# Reworking an antibody Fv against Arabidopsis mitochondrial acyl carrier protein 2

The starting design is an antibody Fv that sits across a helix and the adjoining loops of mitochondrial acyl carrier protein 2 from Arabidopsis thaliana. Every complex here is modelled, and every binding outcome is a prediction rather than a measurement.

Target: SEEVRGSFLDKSEVTDRVLSVVKNFQKVDPSKVTPKANFQNDLGLDSLDSVEVVMALEEEFGFEIPDNEADKIQSIDLAVDFIASHPQAK

Starting Fv: VH: QVQLQESGPGLVKPSETLSLTCTVSGFSLSSYSIHWVRQAPGKGLEWLGVIRSSGTTIYNTPFTSRLTISVDTSKNQFSLKLSSVTAADTAVYYCARDELLYLDHWGQGTLVTVSS VL: EIVLTQSPDFQSVTPKEKVTITCRASQSVGYLLHWYQQKPDQSPKLLIKHADELASGIPSRFSGSGSGTDFTLTINSLEAEDAATYYCQQSDQFPRTFGQGTKLEIK

Predicted starting complex, target first:
């Protein structure tokens, strides 16, 4: 059967919005935020911080990220790829 | 193989509406934002605005009352309309594709002259 | 709005010399600073993306550096074909803005 497909957001829009969310996170130095920044290695975030960032992204894009997928999102480019490939993202 | 091509009338009278199209090929319109940039003769580059794949537009502040950017997916075309033009709007107009917050492919540009 | 100020406005250079062009942002843009080359009667061409990443097909004599407010485009061993106007551009916020341009000529 055919499912109704949502529109995907383009990657530049997703990147713009992900960078904004991450730059506004309290522990993040905005000057270190790049499109490929790793949450732990580049931004100094621990595991709890990374979860909180993913939750902020869920709020921004209006959909839930399953825990097993959230664990894989360890960098900005991985977040962008996941969100841009998800038809429920708004 | 990514291509963008601007087209328009070349000459527009003052107070009228400048109307341009950007025809694209080699990529999906639904995957990329398109920006419009202009360059007055002998001058630098001026960002006009962007249309996102969602249809959302963002315009540079001086143009918010005069500029409309749109898309016709059936024709693989983006459009720019600039109303109430003056000689200051004489420029080469470019469309450009936004990849990851940089403009990776530009059209050849089209010169629009507003006669005073 | 973020103002980008390039230096110098104009430079006459000898082939094979190293050329440095700077771009200073009025407030931090992180790494979201890009460089374009524009030859006479041509459209701009992307050279450097995200401050220091070389764009596809661009010769390795071009490089970029910097973050925050201070950025540099370097041409290591200038070629005659590099005579052009160079622009920096930020994508950290809207409106997107360009520097005023730096024109390089060959002596």
């Amino acid at each position: 059967s055919e499912e109704v497909r949502g529109s995907f957001l383009d990657k530049s829009e997703v990147t713009d919005r992900v960078l904004s969310v991450v730059k506004n996170f309290q522990k993040v130095d905005p000057s270190k935020v790049t499109p490929k920044a790793n949450f732990q290695n580049d931004l100094g975030l621990d595991s709890l911080d990374s979860v909180e960032v993913v939750m902020a992204l869920e709020e921004e894009f209006g959909f839930e990220i399953p825990d097993n997928e959230a664990d894989k999102i360890q960098s900005i480019d991985l977040a962008v790829d996941f969100i841009a490939s998800h038809p429920q993202a708004k | 193989q990514v291509q963008l091509q601007e087209s328009g009338p070349g000459l527009v009278k003052p107070s009228e509406t400048l109307s341009l199209t950007c025809t694209v090929s080699g990529f999906s319109l639904s995957s990329y934002s398109i920006h419009w940039v202009r360059q007055a003769p002998g001058k630098g580059l001026e960002w006009l605005g962007v249309i996102r794949s969602s249809g959302t537009t963002i315009y540079n502040t001086p143009f918010t009352s005069r500029l409309t950017i749109s898309v016709d997916t059936s024709k693989n075309q983006f459009s720019l309309k600039l109303s109430s033009v003056t000689a200051a709007d004489t420029a080469v107009y470019y469309c450009a594709r936004d990849e990851l917050l940089y403009l990776d492919h530009w059209g050849q540009g089209t010169l629009v002259t507003v006669s005073s | 709005e973020i103002v980008l100020t390039q230096s110098p406005d104009f430079q006459s250079v000898t082939p094979k010399e190293k050329v440095t062009i700077t771009c200073r942002a009025s407030q931090s843009v992180g790494y979201l600073l890009h460089w374009y080359q524009q030859k006479p009667d041509q459209s701009p061409k992307l050279l450097i993306k995200h401050a220091d990443e070389l764009a596809s097909g661009i010769p390795s004599r071009f490089s970029g550096s910097g973050s925050g407010t201070d950025f540099t485009l370097t041409i290591n061993s200038l070629e005659a074909e590099d005579a052009a106007t160079y622009y920096c551009q930020q994508s950290d916020q809207f409106p997107r803005t360009f520097g005023q341009g730096t024109k390089l000529e060959i002596k």

H: and L: mark the antibody's heavy and light chains, and unprefixed residues belong to the target. Numbering is sequential along each chain.

The heavy chain covers an acidic patch. H:S33 and H:S53 hydrogen-bond to D10, and H:S54 to E13, while H:R52 and the light chain's L:R96 both form salt bridges with D16. H:L100 and H:L101 lie against the helix. Further along, L:Y31, L:L32 and L:H50 cover the T34–P35 loop, and L:D92 pairs with K23.

## Round 1: H:R52Q, H:S53F and L:H50I

Together, these swaps are predicted to be harmful. The complex cannot be modelled reliably, so only the old contacts offer clues. In CDR-H2, glutamine cannot reproduce the salt bridge to D16, and phenylalanine lacks the hydroxyl that bonds to D10. Either loss could matter, as could the change against P35. The starting design remains the baseline.

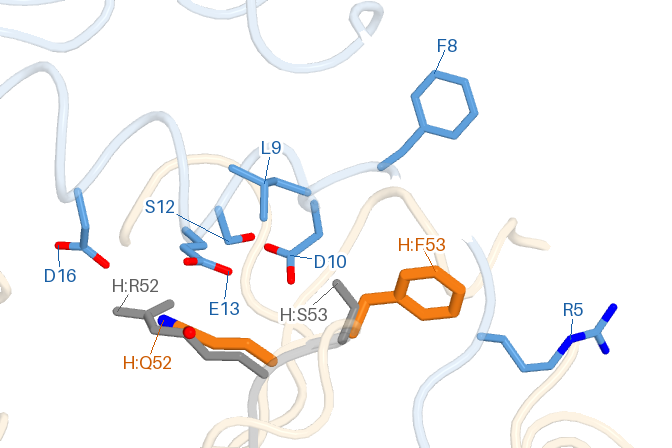
H:S53F and H:R52Q near D10, E13 and D16, with old side chains gray, new ones orange and target residues blue. The close-ups each come from a single predicted structure, whose polar contacts are dashed; a bond that most other predictions lack is treated as absent in the text.

## Round 2: H:R52Y, L:D52S and L:F94L

The modelled interface improves, and this becomes the baseline. H:Y52 trades the salt bridge for a hydrogen bond to D16 and lies against D10 as well as E13. A ring tipped with a hydroxyl plausibly suits this surface by combining packing with hydrogen bonding.

Position L:52 stays clear of the target and L:94 still only grazes D16, so tyrosine is the likeliest contributor, though it is not tested alone. Elsewhere, L:S28 meets S31, while H:L100 leaves K11.

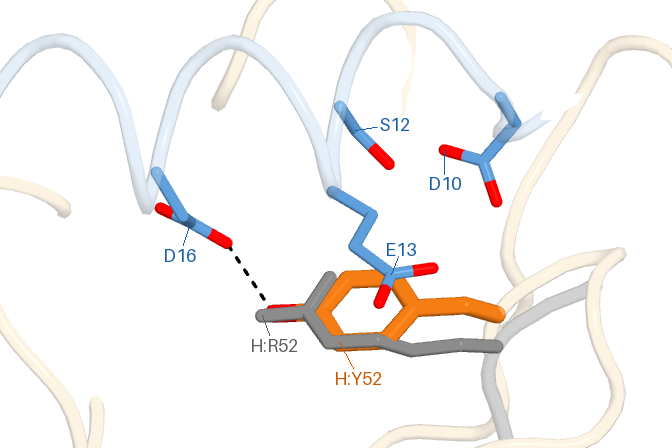
H:R52Y beside D10, S12, E13 and D16.

## Round 3: H:Y52H, H:E99Q and L:G30S

Predicted binding is essentially unchanged, and the baseline stays. The shorter histidine keeps E13 but loses D10 and the bond to D16, while H:Q99 merely brushes S12. L:S30 now rests against T34, and CDR-H1 picks up E2, so gains may offset losses.

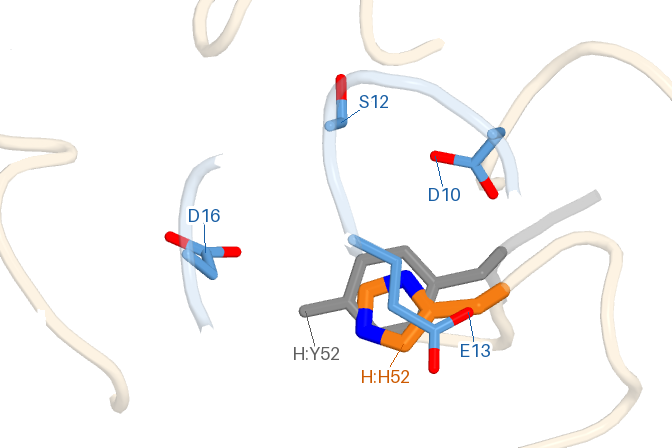
H:Y52H with D10, E13 and D16.

## Round 4: H:S33G and L:D92N

This pair is expected to hurt and is dropped. No dependable pose emerges, but both swaps remove something the baseline uses: the H:S33 hydroxyl that bonds to S12, and the L:D92 charge that pairs with K23.

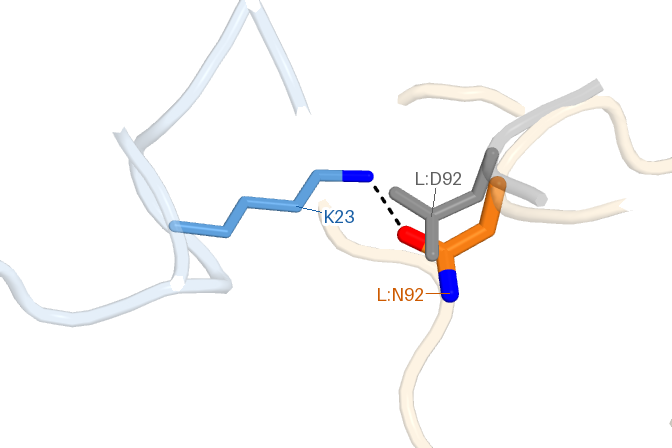
L:D92N next to K23.

## Round 5: H:S31G, H:S33G and L:D92M

Predicted binding is reduced, so the baseline holds. L:M92 keeps the backbone hydrogen bond to K23 and replaces the salt bridge with packing. H:G33 bonds to S12 through its backbone, and H:G31 only skims the target.

H:T56 gains E13, but H:S53 loses its packing against D10, as does H:L101 against S12. The glycines may loosen CDR-H1, although their effect cannot be separated from the methionine's.

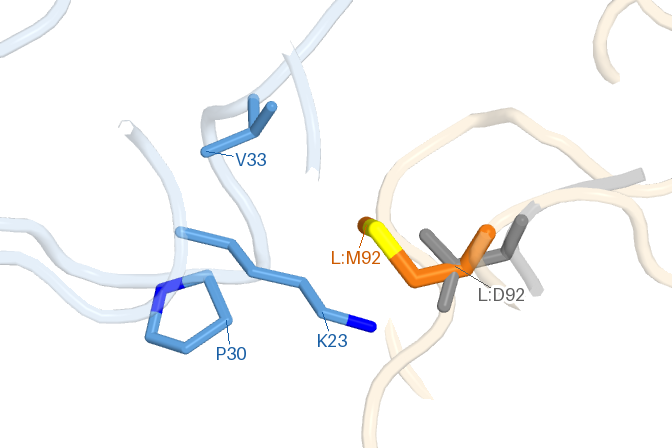
L:D92M with K23, P30 and V33.

## Round 6: H:S54D and L:Y31N

The modelled interface deteriorates sharply, leaving no trustworthy pose, and neither swap is kept. H:S54 hydrogen-bonds to E13, so an aspartate there would probably face a like charge. Asparagine at L:31 also removes the ring that rests on T34.

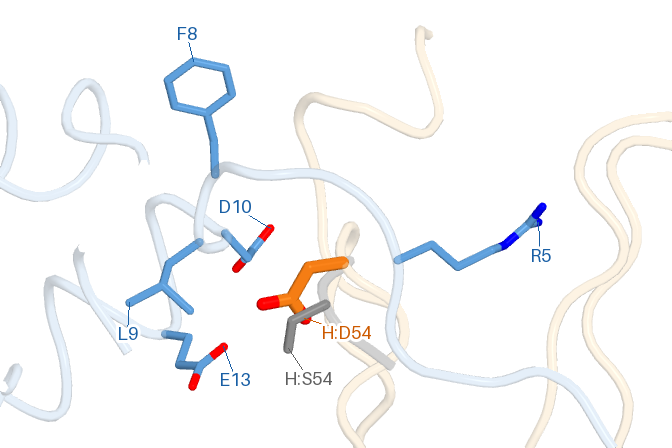
H:S54D near D10 and E13.

## Round 7: H:Y52K and L:G30W

These swaps are predicted to be very harmful and are discarded. With the binding mode unresolved, the reasons are tentative. Lysine complements the acidic patch in charge but lacks tyrosine's flat packing surface, and tryptophan may be too bulky where glycine just clears S31.

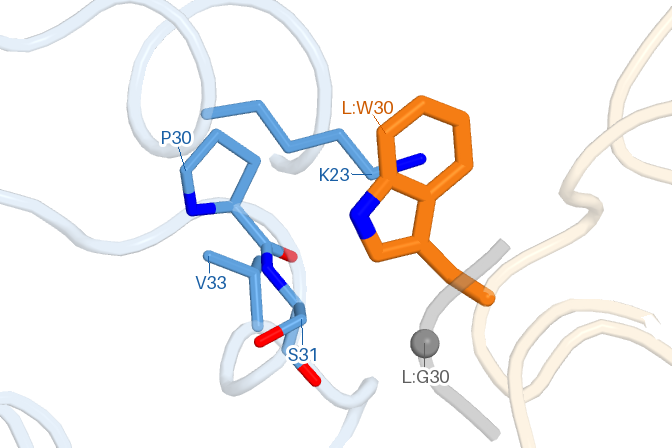
L:G30W with K23, P30, S31 and V33.

## Round 8: H:Y52R and L:D92E

Restoring the arginine while lengthening the acid is expected to hurt, and the baseline stands. The new contacts are uncertain. Losing the tyrosine ring fits the reading of round 2, but glutamate's extra methylene could also upset the pairing with K23.

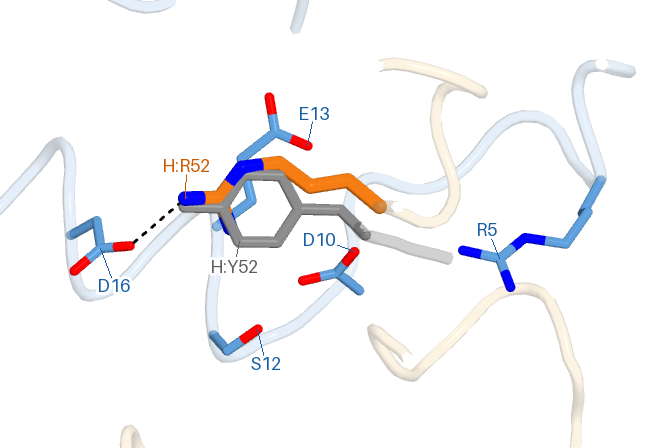
H:Y52R beside D10, E13 and D16.

## Round 9: H:E99T and L:L94K

Predicted binding falls steeply, and the pair is set aside. The contacts do not explain this: H:E99 has no consistent partner, L:L94 only grazes D16, and the variant cannot be placed reliably. One possibility is that a lysine so near L:R96 disturbs its salt bridge to D16.

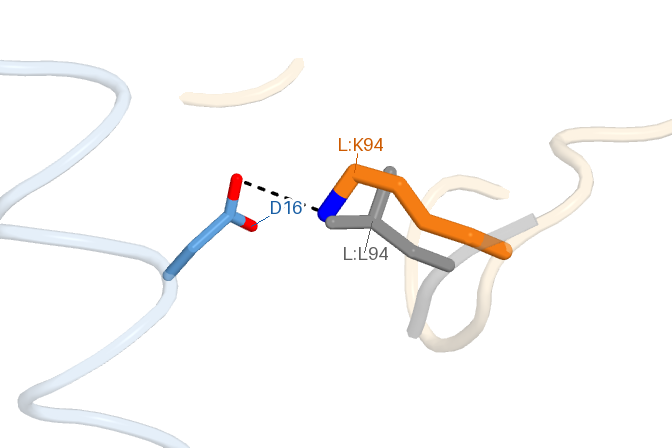
L:L94K near D16.

## Round 10: L:V29H and L:Q93D

The pair is predicted to be helpful and joins the baseline. Neither position holds a steady contact before or after, so the effect may be indirect, perhaps through loop shape. Across the interface, S12 exchanges its hydrogen bond with H:S33 for bonds to H:D98 and the H:E99 backbone in CDR-H3. L:S28 draws back from S31.

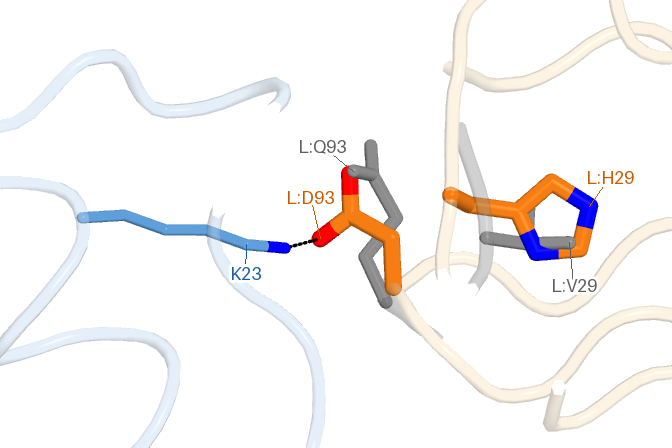
L:V29H and L:Q93D with K23, the old binder laid onto the new pose.

## Round 11: H:S53K, L:L32P and L:D92M

This combination is predicted to be harmless but no advance, and it is not carried forward. The pose shifts, with H:K53 and CDR-H1 engaging R5. The lysine also bonds to the F8 backbone, L:M92 spreads over L19, K23, V33 and T34, and L:P32 still meets P35. The added contacts do not explain the flat outcome.

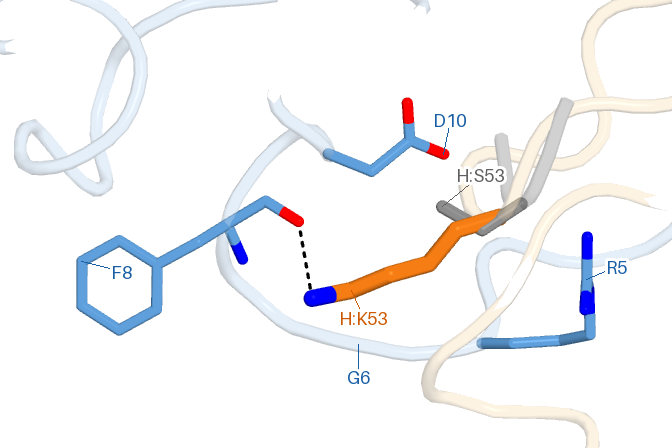
H:S53K with R5, G6, F8 and D10.

## Round 12: H:D98T and L:S28H

Predicted binding stays about the same, and the baseline is retained. Threonine gives up the H:D98 hydrogen bond to S12, but H:S33 takes up that role again, which may compensate. L:H28 loses only a glancing contact with S31.

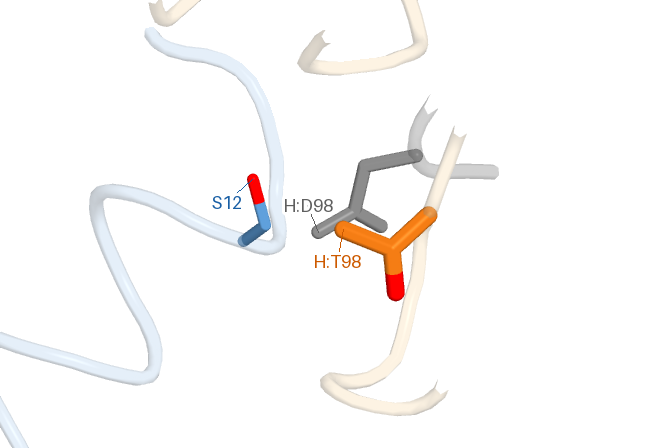
H:D98T next to S12.

## Round 13: H:S33G and L:L32P

Here the modelled interface deteriorates, and both swaps are left behind. Their own contacts hardly change, but those of CDR-H3 do. S12 loses its bonds to H:D98 and H:E99 and its packing with H:L101, while H:D98 comes close to the like-charged D16. Glycine and proline both alter backbone preferences, so either could be unsettling the neighbouring loop.

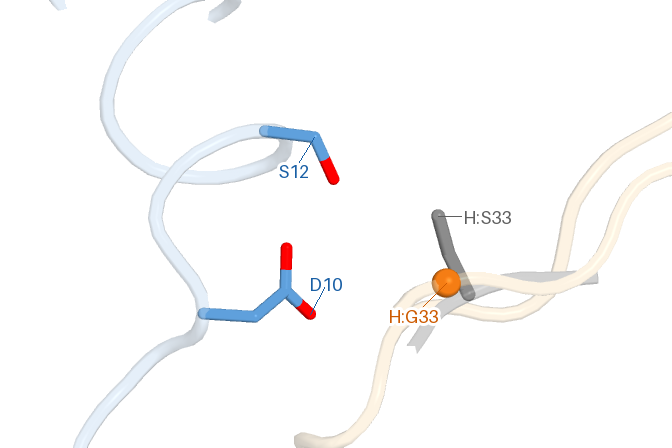
H:S33G near D10 and S12.

## Round 14: H:S53K and L:D92M

Predicted binding is improved, giving a new baseline. H:K53 keeps a backbone bond to D10, lies along L9 and D10, and hydrogen-bonds to the F8 backbone. L:M92 keeps its backbone bond to K23 and settles against L19, K23 and V33, a largely nonpolar surface that should suit methionine. CDR-L1 also gains contacts with S31 and P35.

This design differs from round 11 only in retaining L:L32, so the proline appears to cancel the pair's benefit there. How the two swaps share the credit is unresolved.

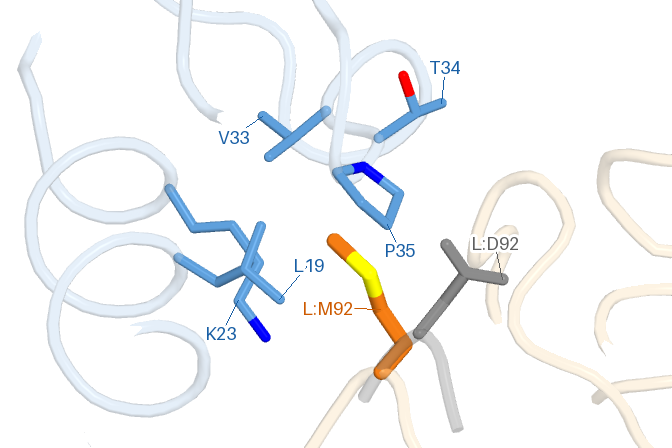
L:D92M among L19, K23, V33, T34 and P35.

## Round 15: H:L101S and L:R96N

These swaps are expected to hurt badly and are not adopted. The model offers no reliable arrangement, but both remove central contacts. Serine is unlikely to match leucine's packing against S12 and T15, and asparagine cannot form the salt bridge to D16.

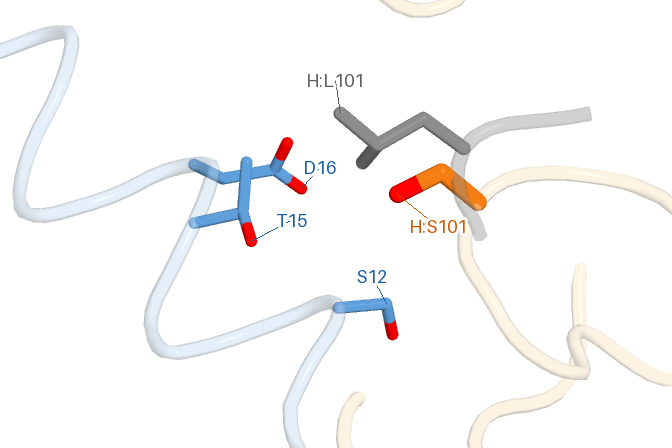
H:L101S with S12, T15 and D16.

## The resulting design

The best design is that of round 14, carrying H:R52Y, H:S53K, L:V29H, L:D52S, L:D92M, L:Q93D and L:F94L.

Final Fv: VH: QVQLQESGPGLVKPSETLSLTCTVSGFSLSSYSIHWVRQAPGKGLEWLGVIYKSGTTIYNTPFTSRLTISVDTSKNQFSLKLSSVTAADTAVYYCARDELLYLDHWGQGTLVTVSS VL: EIVLTQSPDFQSVTPKEKVTITCRASQSHGYLLHWYQQKPDQSPKLLIKHASELASGIPSRFSGSGSGTDFTLTINSLEAEDAATYYCQQSMDLPRTFGQGTKLEIK

Its predicted binding is far better than the starting design's, though the interface is modelled with only moderate confidence. L:L94 now rests against D16, and L:D93 forms a salt bridge with K23. That neighbouring acid may be what frees L:92 to become hydrophobic, since it is absent in round 5.

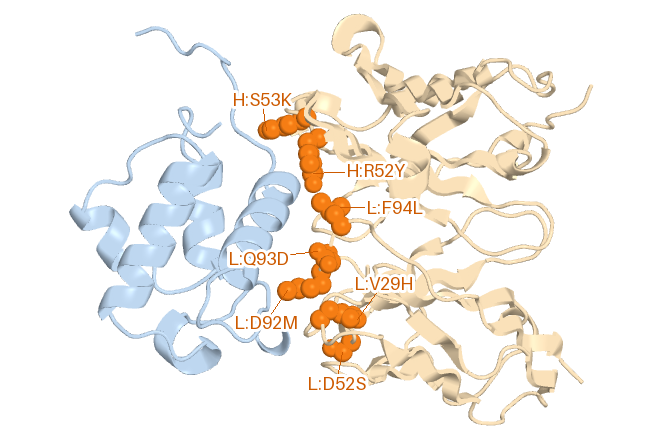
The final complex, with the target pale blue, the binder pale orange and side chains that differ from the start as orange spheres.

## What this target wants

Around D10, E13 and D16, the predictions favor hydrogen-bond donors, several of which also pack: tyrosine at H:52, lysine at H:53, serines at H:33 and H:54, and arginine at L:96. Leucines at H:100 and H:101 cover the helix. At the other end, they favor methionine at L:92 against L19 and V33, an acid at L:93 for K23, and L:Y31 and L:L32 over P35.

They disfavor proline at L:32. With less certainty, because the swaps come in groups, they also argue against glycine at H:33, a basic residue replacing H:Y52, an acid at H:54, great bulk at L:30, lysine at L:94, and small polar replacements for H:L101 and L:R96.